# Changes to a minibinder against a bacterial adenine methyltransferase

Target, a bacterial adenine methyltransferase: MFGHRVILADPPWRFENWSEAGEGRNPNQHYDCMSIADIKALPVGHLAARDCVLFCWVIDPLLPEALDVIRHWGFTYVTVGFTWAKQNRSGEGWFMGTGYYTRANPEVCLIARMGAPGLPKSRGVRQLVVEPVRAHSRKPDRIHADIEVMFDGPYLELFARAPRAGWTVWGNQTDKFGAAA

Starting binder: SEETEELESQYEGILLSIFVYAFKHGMDPEKVVEEAARRAAEYVKQGRLKEAKKALKRFKKELKQ

Computed backbone of the complex, before any changes:
Amino acid sequence: MFGHRVILADPPWRFENWSEAGEGRNPNQHYDCMSIADIKALPVGHLAARDCVLFCWVIDPLLPEALDVIRHWGFTYVTVGFTWAKQNRSGEGWFMGTGYYTRANPEVCLIARMGAPGLPKSRGVRQLVVEPVRAHSRKPDRIHADIEVMFDGPYLELFARAPRAGWTVWGNQTDKFGAAA
Amino acid sequence: SEETEELESQYEGILLSIFVYAFKHGMDPEKVVEEAARRAAEYVKQGRLKEAKKALKRFKKELKQ
């Protein structure tokens, strides 16, 4: 029934430092993040076609957990597909994030596969994505178009913030569907 | 049209959320989604995608009872 050849996911990874900041255990704030166990429990592999490519955004501190989640969903990790090098909101200069060791900047989107989806239609899509940070942790908009250049659909976006023609979207009705799970 | 395709995208997303709910709660996801689609079928046939979406939302609410 749901046989997507391409899945893009931006899971709302829960980061432990969030609770150590003394902001408390806010159940409604948890609504916007999910535990590793809850993310693993999603039937993502059941939504994939026999041959499927997964693009999955991760956060650096949880990279090992994200790889485990991807494996649990039934995918085999391949490589880093996109590296978003963050510019400041103005578009000038490099965003300087936080960090215990180094001041963070890039976010990575991993590529994993199920079955034998083959090579992309084009190898001209660049891994490095240089774009300004935006509100609400939005990822660069060009990622969907880049993926479409690489692979034909059907396409699924998990944890989507907006509809997109040609993509099945899940998560864009958060207060009525995503939260009620 | 682009607007129609976006509404179809949203409709499919609601069906997917019904699938996920059924899966998590030990229901038969395929049968549950088939029933949901059946309830929205007349609206879809008439091109009334907003009403089709509302029918699916109501169906999901009924599943939780």
């Amino acid at each position: 029934m749901f046989g997507h050849r391409v899945i893009l996911a931006d899971p709302p990874w829960r980061f432990e430092n969030w609770s150590e900041a003394g902001e408390g255990r806010n159940p409604n704030q948890h609504y916007d993040c999910m535990s590793i166990a809850d993310i693993k429990a999603l039937p993502v592999g059941h939504l994939a076609a026999r041959d499927c490519v997964l693009f999955c955004w991760v956060i650096d501190p949880l990279l090992p957990e994200a790889l485990d989640v991807i494996r649990h969903w039934g995918f085999t990790y391949v490589t880093v597909g996109f590296t978003w090098a963050k510019q400041n909101r103005s578009g000038e200069g490099w965003f300087m994030g936080t960090g215990y060791y180094t001041r963070a900047n890039p976010e990575v989107c991993l590529i994993a596969r199920m079955g034998a989806p083959g090579l992309p239609k084009s190898r001209g899509v660049r891994q490095l994505v240089v774009e300004p940070v935006r509100a609400h942790s939005r990822k660069p908009d060009r990622i969907h178009a880049d993926i479409e250049v690489m692979f034909d659909g059907p396409y699924l976006e998990l944890f989507a913030r907006a509809p997109r023609a040609g993509w099945t979207v899940w998560g864009n009705q958060t207060d009525k569907f995503g939260a009620a799970a | 049209s682009e607007e129609t395709e976006e509404l179809e995208s949203q409709y499919e997303g609601i069906l997917l959320s019904i699938f996920v709910y059924a899966f998590k709660h030990g229901m038969d996801p395929e049968k549950v989604v088939e029933e949901a689609a059946r309830r929205a079928a007349e609206y879809v046939k008439q091109g009334r995608l907003k009403e089709a979406k509302k029918a699916l939302k109501r169906f999901k609410k009924e599943l939780k009872q």

All the complexes described here are computer models, and the outcomes drawn from them are predictions, not measurements.

## Step 1: Leu56→Val

Leu56→Val gives a poorer predicted binder than the starting design, which remains the current lead. Leu56 sits in the binder's third helix with no steady target contact, yet the variant cannot be placed reliably on the target. Contacts don't explain this, though valine is smaller and less suited to helices, so it may weaken the binder's own fold.

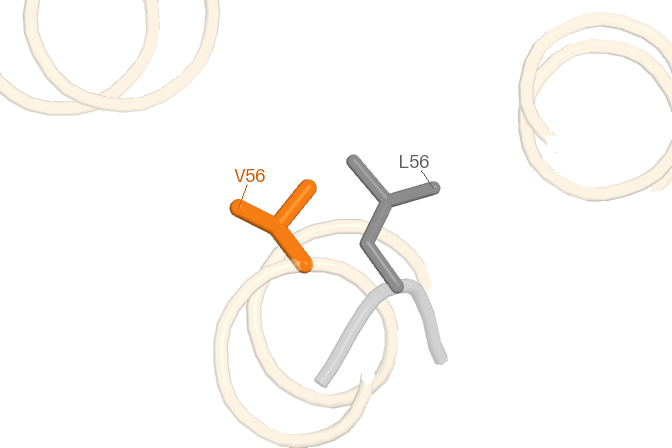
Leu56→Val laid onto the earlier pose, with the old side chain gray and the new one orange; target residues, blue in close-ups, are too distant to appear here. Dashes in these pictures mark polar contacts in a single prediction; the text counts only contacts that most of the models share.

## Step 2: Val20→Ile

Val20→Ile is expected to enhance affinity and joins the current lead. In the binder's first helix, valine rests against target Pro43. Isoleucine keeps that contact and also reaches target Trp170. Its extra carbon probably fills space between these two rings, burying more nonpolar surface while keeping the same branched shape near the backbone.

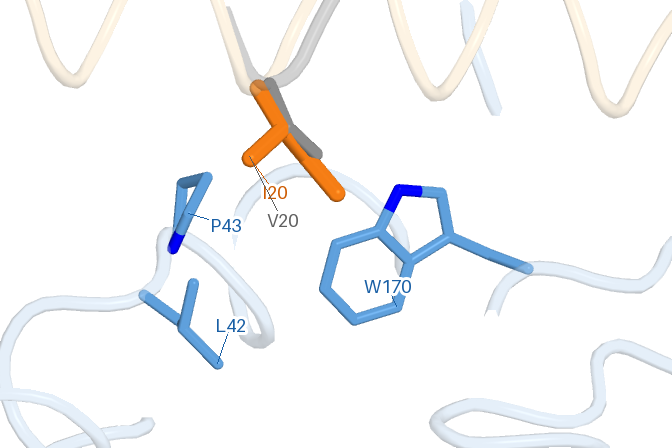
Val20→Ile with target Leu42, Pro43 and Trp170.

## Step 3: Glu12→Tyr

The predicted effect of Glu12→Tyr is strongly negative, so glutamate stays. From the first helix, Glu12 lies against target Thr168 and hydrogen-bonds to it. With tyrosine, no convincing bound arrangement emerges. A rigid aromatic ring may fit poorly where a flexible, charged side chain sits comfortably.

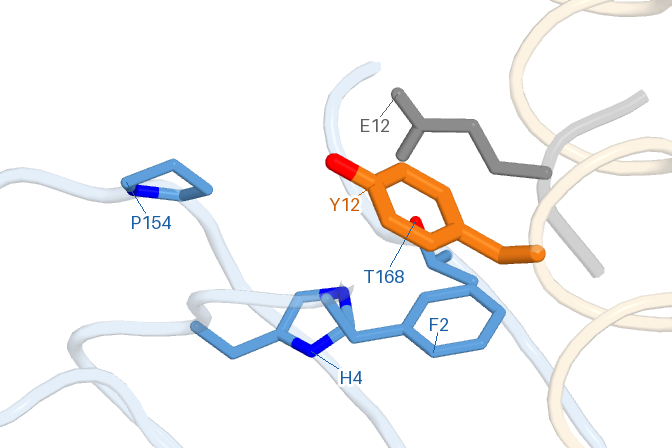
Glu12→Tyr laid onto the earlier pose, with target Phe2, His4, Pro154 and Thr168.

## Step 4: Glu34→Phe

Glu34→Phe comes out far behind in the prediction and is dropped. Glu34, in the binder's second helix, has no consistent target contact at this stage, and the variant's position on the target is uncertain. The change trades a charge for a bulky hydrophobic ring, but the contacts don't account for so large a loss.

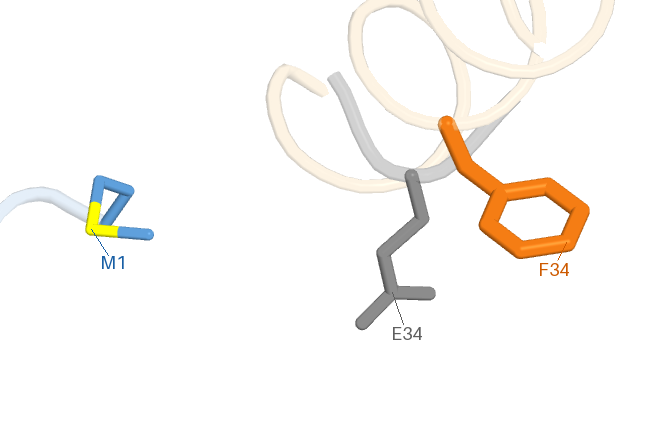
Glu34→Phe with target Met1.

## Step 5: Ser9→Thr

Ser9→Thr is expected to reduce affinity and is not kept. Ser9, in the first helix, hydrogen-bonds to the backbone of target Trp167. Threonine also has a hydroxyl, but the variant yields no dependable complex. Its added methyl may crowd the target backbone or turn the hydroxyl away, a risk even with a conservative substitution.

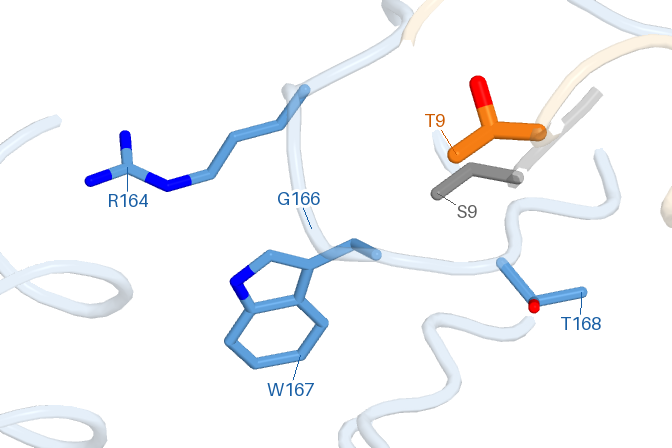
Ser9→Thr with target Arg164, Gly166, Trp167 and Thr168.

## Step 6: Glu2→Ser, Leu15→Tyr and Ser17→Ile

Together, Glu2→Ser, Leu15→Tyr and Ser17→Ile make a much poorer predicted binder, and none is carried forward. Along the current lead's first helix, Leu15 contacts target Phe2, while Glu2 and Ser17 only graze target Ala165 and Trp170, respectively. The variant has no trustworthy placement. Extra bulk at 15 or 17 could be responsible, but the individual effects cannot be separated.

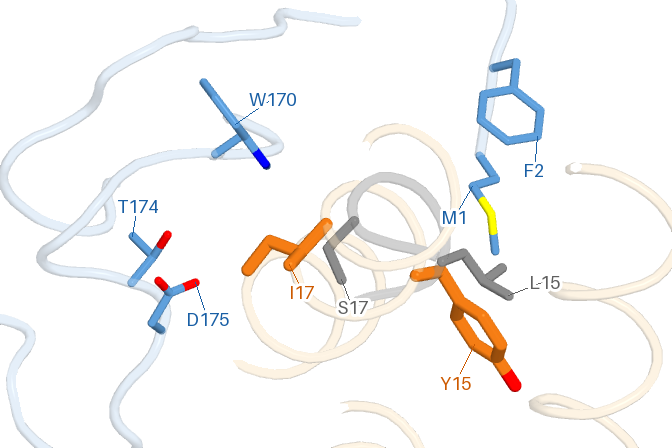
Ser17→Ile and Leu15→Tyr with target Met1, Phe2, Trp170, Thr174 and Asp175.

## Step 7: Leu16→Ile

Leu16→Ile comes out ahead in the prediction and becomes part of the current lead. Midway along the first helix, Leu16 nestles among target Phe2, Leu47, Leu156 and Trp170. Isoleucine keeps these partners and adds target Thr168, while binder Glu6 gains contact with target Pro163. Leucine and isoleucine are isomers, so the gain plausibly reflects a branching pattern that fits this hydrophobic patch better.

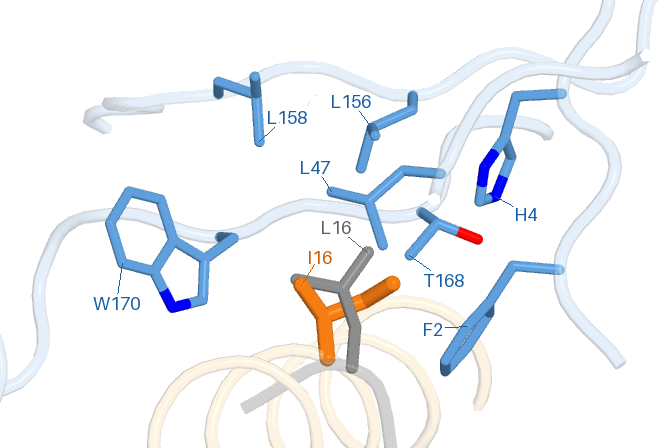
Leu16→Ile with target Phe2, His4, Leu47, Leu156, Leu158, Thr168 and Trp170.

## Step 8: Glu6→Phe

Glu6→Phe leaves predicted affinity about the same, and the current lead keeps glutamate. Either side chain, early in the first helix, leans on target Pro163. The variant also gains a hydrogen bond between binder Glu12 and target His4, so an extra modelled contact need not mean a better outcome.

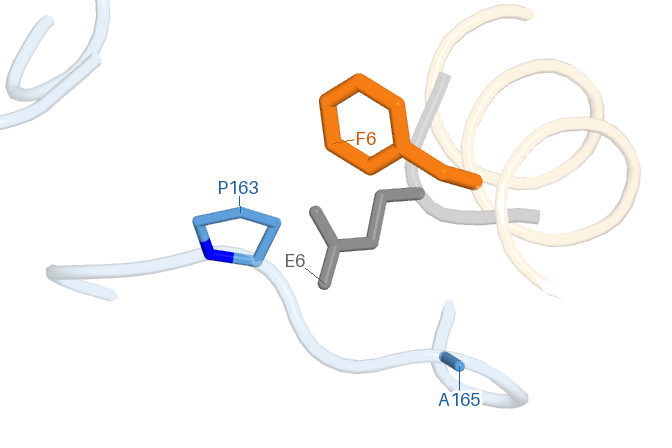
Glu6→Phe with target Pro163 and Ala165.

## Step 9: Phe19→Glu

Phe19→Glu has a negative predicted effect and is discarded. The Phe19 ring, on the first helix, covers target Phe2, Pro43, His46 and Leu47. Glutamate stays against His46 and Leu47 and hydrogen-bonds to the histidine, but loses Phe2 and Pro43. The new bond apparently cannot repay the lost packing and the cost of putting a charge on a largely nonpolar surface.

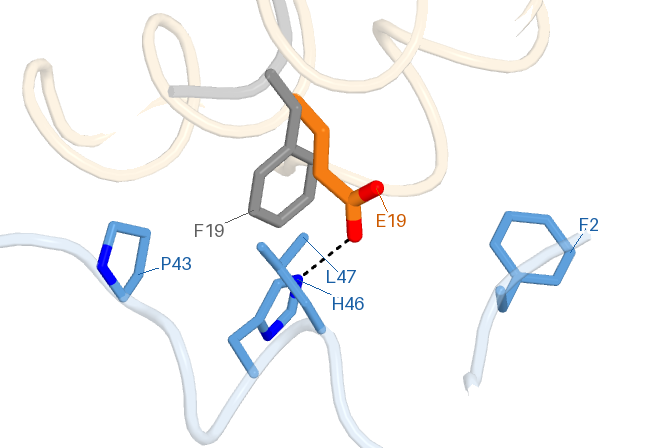
Phe19→Glu with target Phe2, Pro43, His46 and Leu47.

## Step 10: Lys53→Val

Lys53→Val produces a better predicted binder, which becomes the current lead. Neither residue at this third-helix position makes steady contact with the target, and binder Glu6 actually loses its contact with target Pro163. The interface therefore doesn't explain the gain. An effect on how the binder's helices sit together is possible.

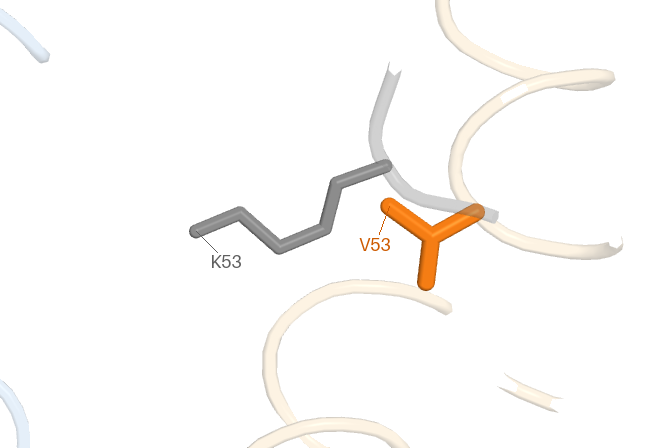
Lys53→Val, with no target residue near enough to draw.

## Step 11: Glu6→Phe

With Val53 in place, Glu6→Phe is again roughly neutral in the prediction and is not adopted. Glu6 now has no regular partner on the target, and phenylalanine only brushes target Pro163. Such a glancing touch probably buries too little surface to matter.

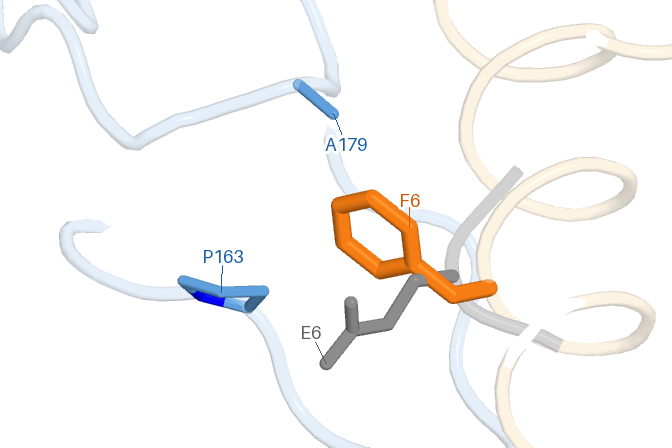
Glu6→Phe with target Pro163 and Ala179.

## Step 12: Glu30→Leu

Glu30→Leu is expected to reduce affinity sharply, so the current lead stands. Glu30, in the second helix, lies against target Met1. Leucine might seem a natural partner for methionine, but the variant settles into no reliable binding mode. Glutamate's charge may help near the start of this helix, although the contacts leave the cause open.

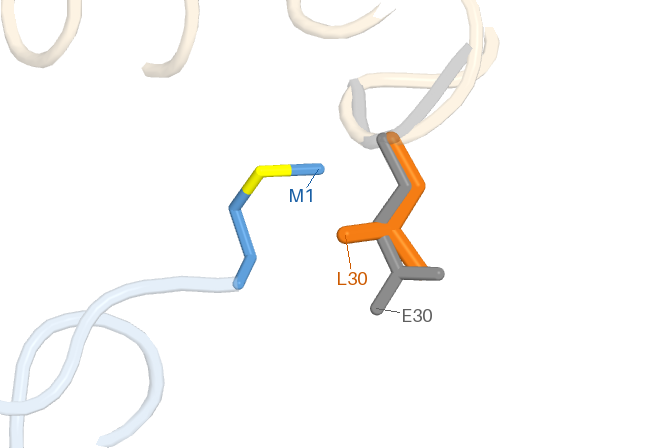
Glu30→Leu laid onto the earlier pose, with target Met1.

## Step 13: Glu5→Val

Glu5→Val comes out behind in the prediction and is set aside. Near the beginning of the first helix, Glu5 only skims target Ala165, whereas valine makes fuller contact with it. That closer contact doesn't explain a loss. Valine's weaker preference for helices, or the missing charge, may outweigh it.

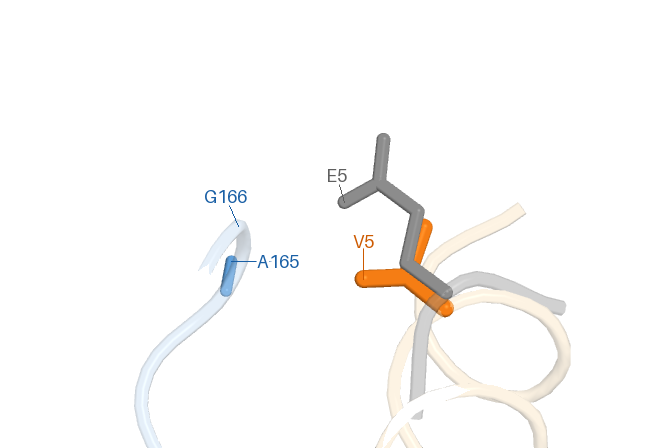
Glu5→Val with target Ala165 and Gly166.

## Step 14: Glu12→Asp, Gly13→Gln and Ser17→Gln

The combined predicted effect of Glu12→Asp, Gly13→Gln and Ser17→Gln is strongly negative, and all are dropped. In the current lead's first helix, Glu12 contacts target Phe2 and Thr168. Gly13 lightly touches target Thr168, Val169 and Trp170, and Ser17 just reaches that same tryptophan.

Where the variant sits is unresolved. Glutamines may be too large where the helix passes this target strand, and aspartate may be too short at 12, but no single change can be blamed.

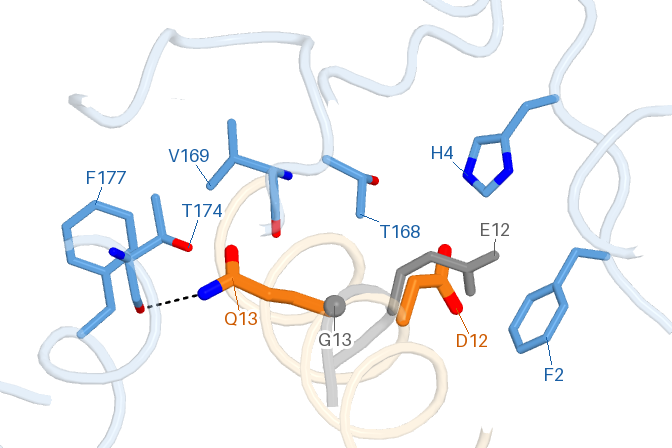
Gly13→Gln and Glu12→Asp with target Phe2, His4, Thr168, Val169, Thr174 and Phe177.

## Step 15: Glu12→Ile

Glu12→Ile makes a poorer predicted binder, and glutamate is retained. Isoleucine preserves the contact with target Thr168 but loses target Phe2. Taken with tyrosine and, less cleanly, aspartate, this suggests that position 12 benefits from glutamate's combination of reach, flexibility and polarity.

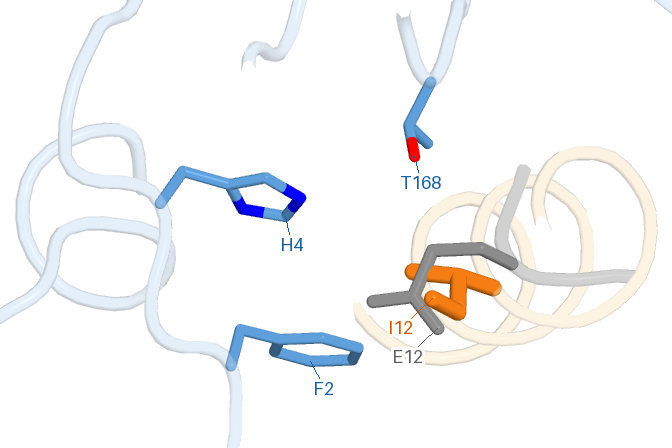
Glu12→Ile with target Phe2, His4 and Thr168.

## Step 16: Glu6→Phe, Lys24→Leu and Asp28→Asn

Glu6→Phe, Lys24→Leu and Asp28→Asn are together expected to enhance affinity, and all enter the current lead. None of the old residues has a steady target contact. Phe6 now settles against target Pro163, Asp175, Lys176 and Phe177, and Leu24, late in the first helix, meets target Ala41. Asn28, in a binder loop, stays out of steady contact.

Binder Glu3 also gains contact with target Phe177, and binder Gln10 lies against target Asp175 and hydrogen-bonds to its backbone. Extending the interface at both ends of the helix is a plausible reason for the gain. Since Glu6→Phe alone is neutral in this same background, the credit belongs to the combination.

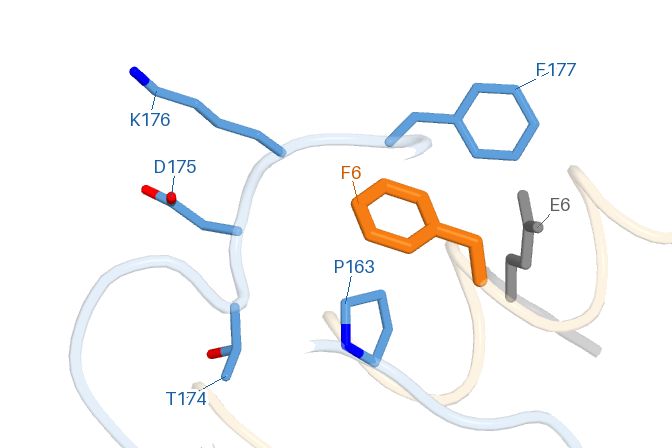
Glu6→Phe with target Pro163, Thr174, Asp175, Lys176 and Phe177.

## Step 17: Phe19→Trp

Phe19→Trp falls far behind in the prediction and is not kept. Tryptophan retains target Phe2, Pro43 and His46 but gives up Met1 and Leu47. Binder Ile16 picks up target Thr168, while binder Glu3 loses target Phe177 and binder Phe6 loses target Lys176 and Phe177. The larger ring may shift the whole helix, loosening contacts several turns away.

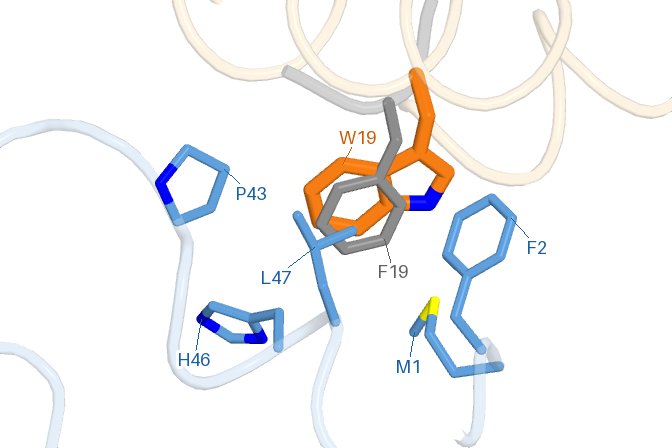
Phe19→Trp with target Met1, Phe2, Pro43, His46 and Leu47.

## The resulting design

The best design overall is the one from step 16, carrying Glu6→Phe, Leu16→Ile, Val20→Ile, Lys24→Leu, Asp28→Asn and Lys53→Val. It is a far better predicted binder than the start, and its interface is modelled with confidence.

Final binder: SEETEFLESQYEGILISIFIYAFLHGMNPEKVVEEAARRAAEYVKQGRLKEAVKALKRFKKELKQ

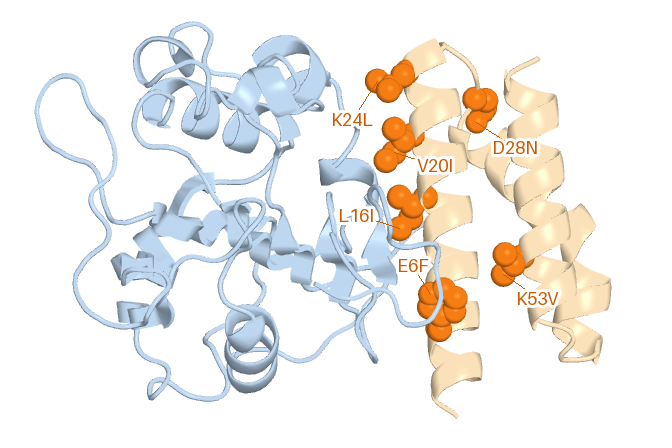
The whole final complex, with the target pale blue, the binder pale orange and side chains that differ from the start as orange spheres.

## What this target wants from a binder

The predictions favor a hydrophobic face on the binder's first helix, fitted to target Phe2, Pro43, His46, Leu47, Leu156 and Trp170. Isoleucine is preferred at binder positions 16 and 20, and phenylalanine at 19 does better than either glutamate or tryptophan. Binder Leu15 and Phe23 complete this face, though neither is changed on its own.

Toward the start of the helix, the models favor a small Ser9 bonded to the backbone of target Trp167 and a flexible Glu12 beside target Thr168. Binder Phe6, Leu24 and Asn28 are favored as a set, extending contact to target Ala41 and the Asp175 to Phe177 stretch, where binder Gln10 adds a hydrogen bond. Val53 is favored without any steady target contact.

The predictions argue against swapping binder Glu5, Glu12, Glu30 or Glu34 for the hydrophobic residues tried, even though the last two end up beside target Met1, along with binder Val33. Added bulk at 13, 15 and 17 also looks risky, although that evidence comes only from combined changes.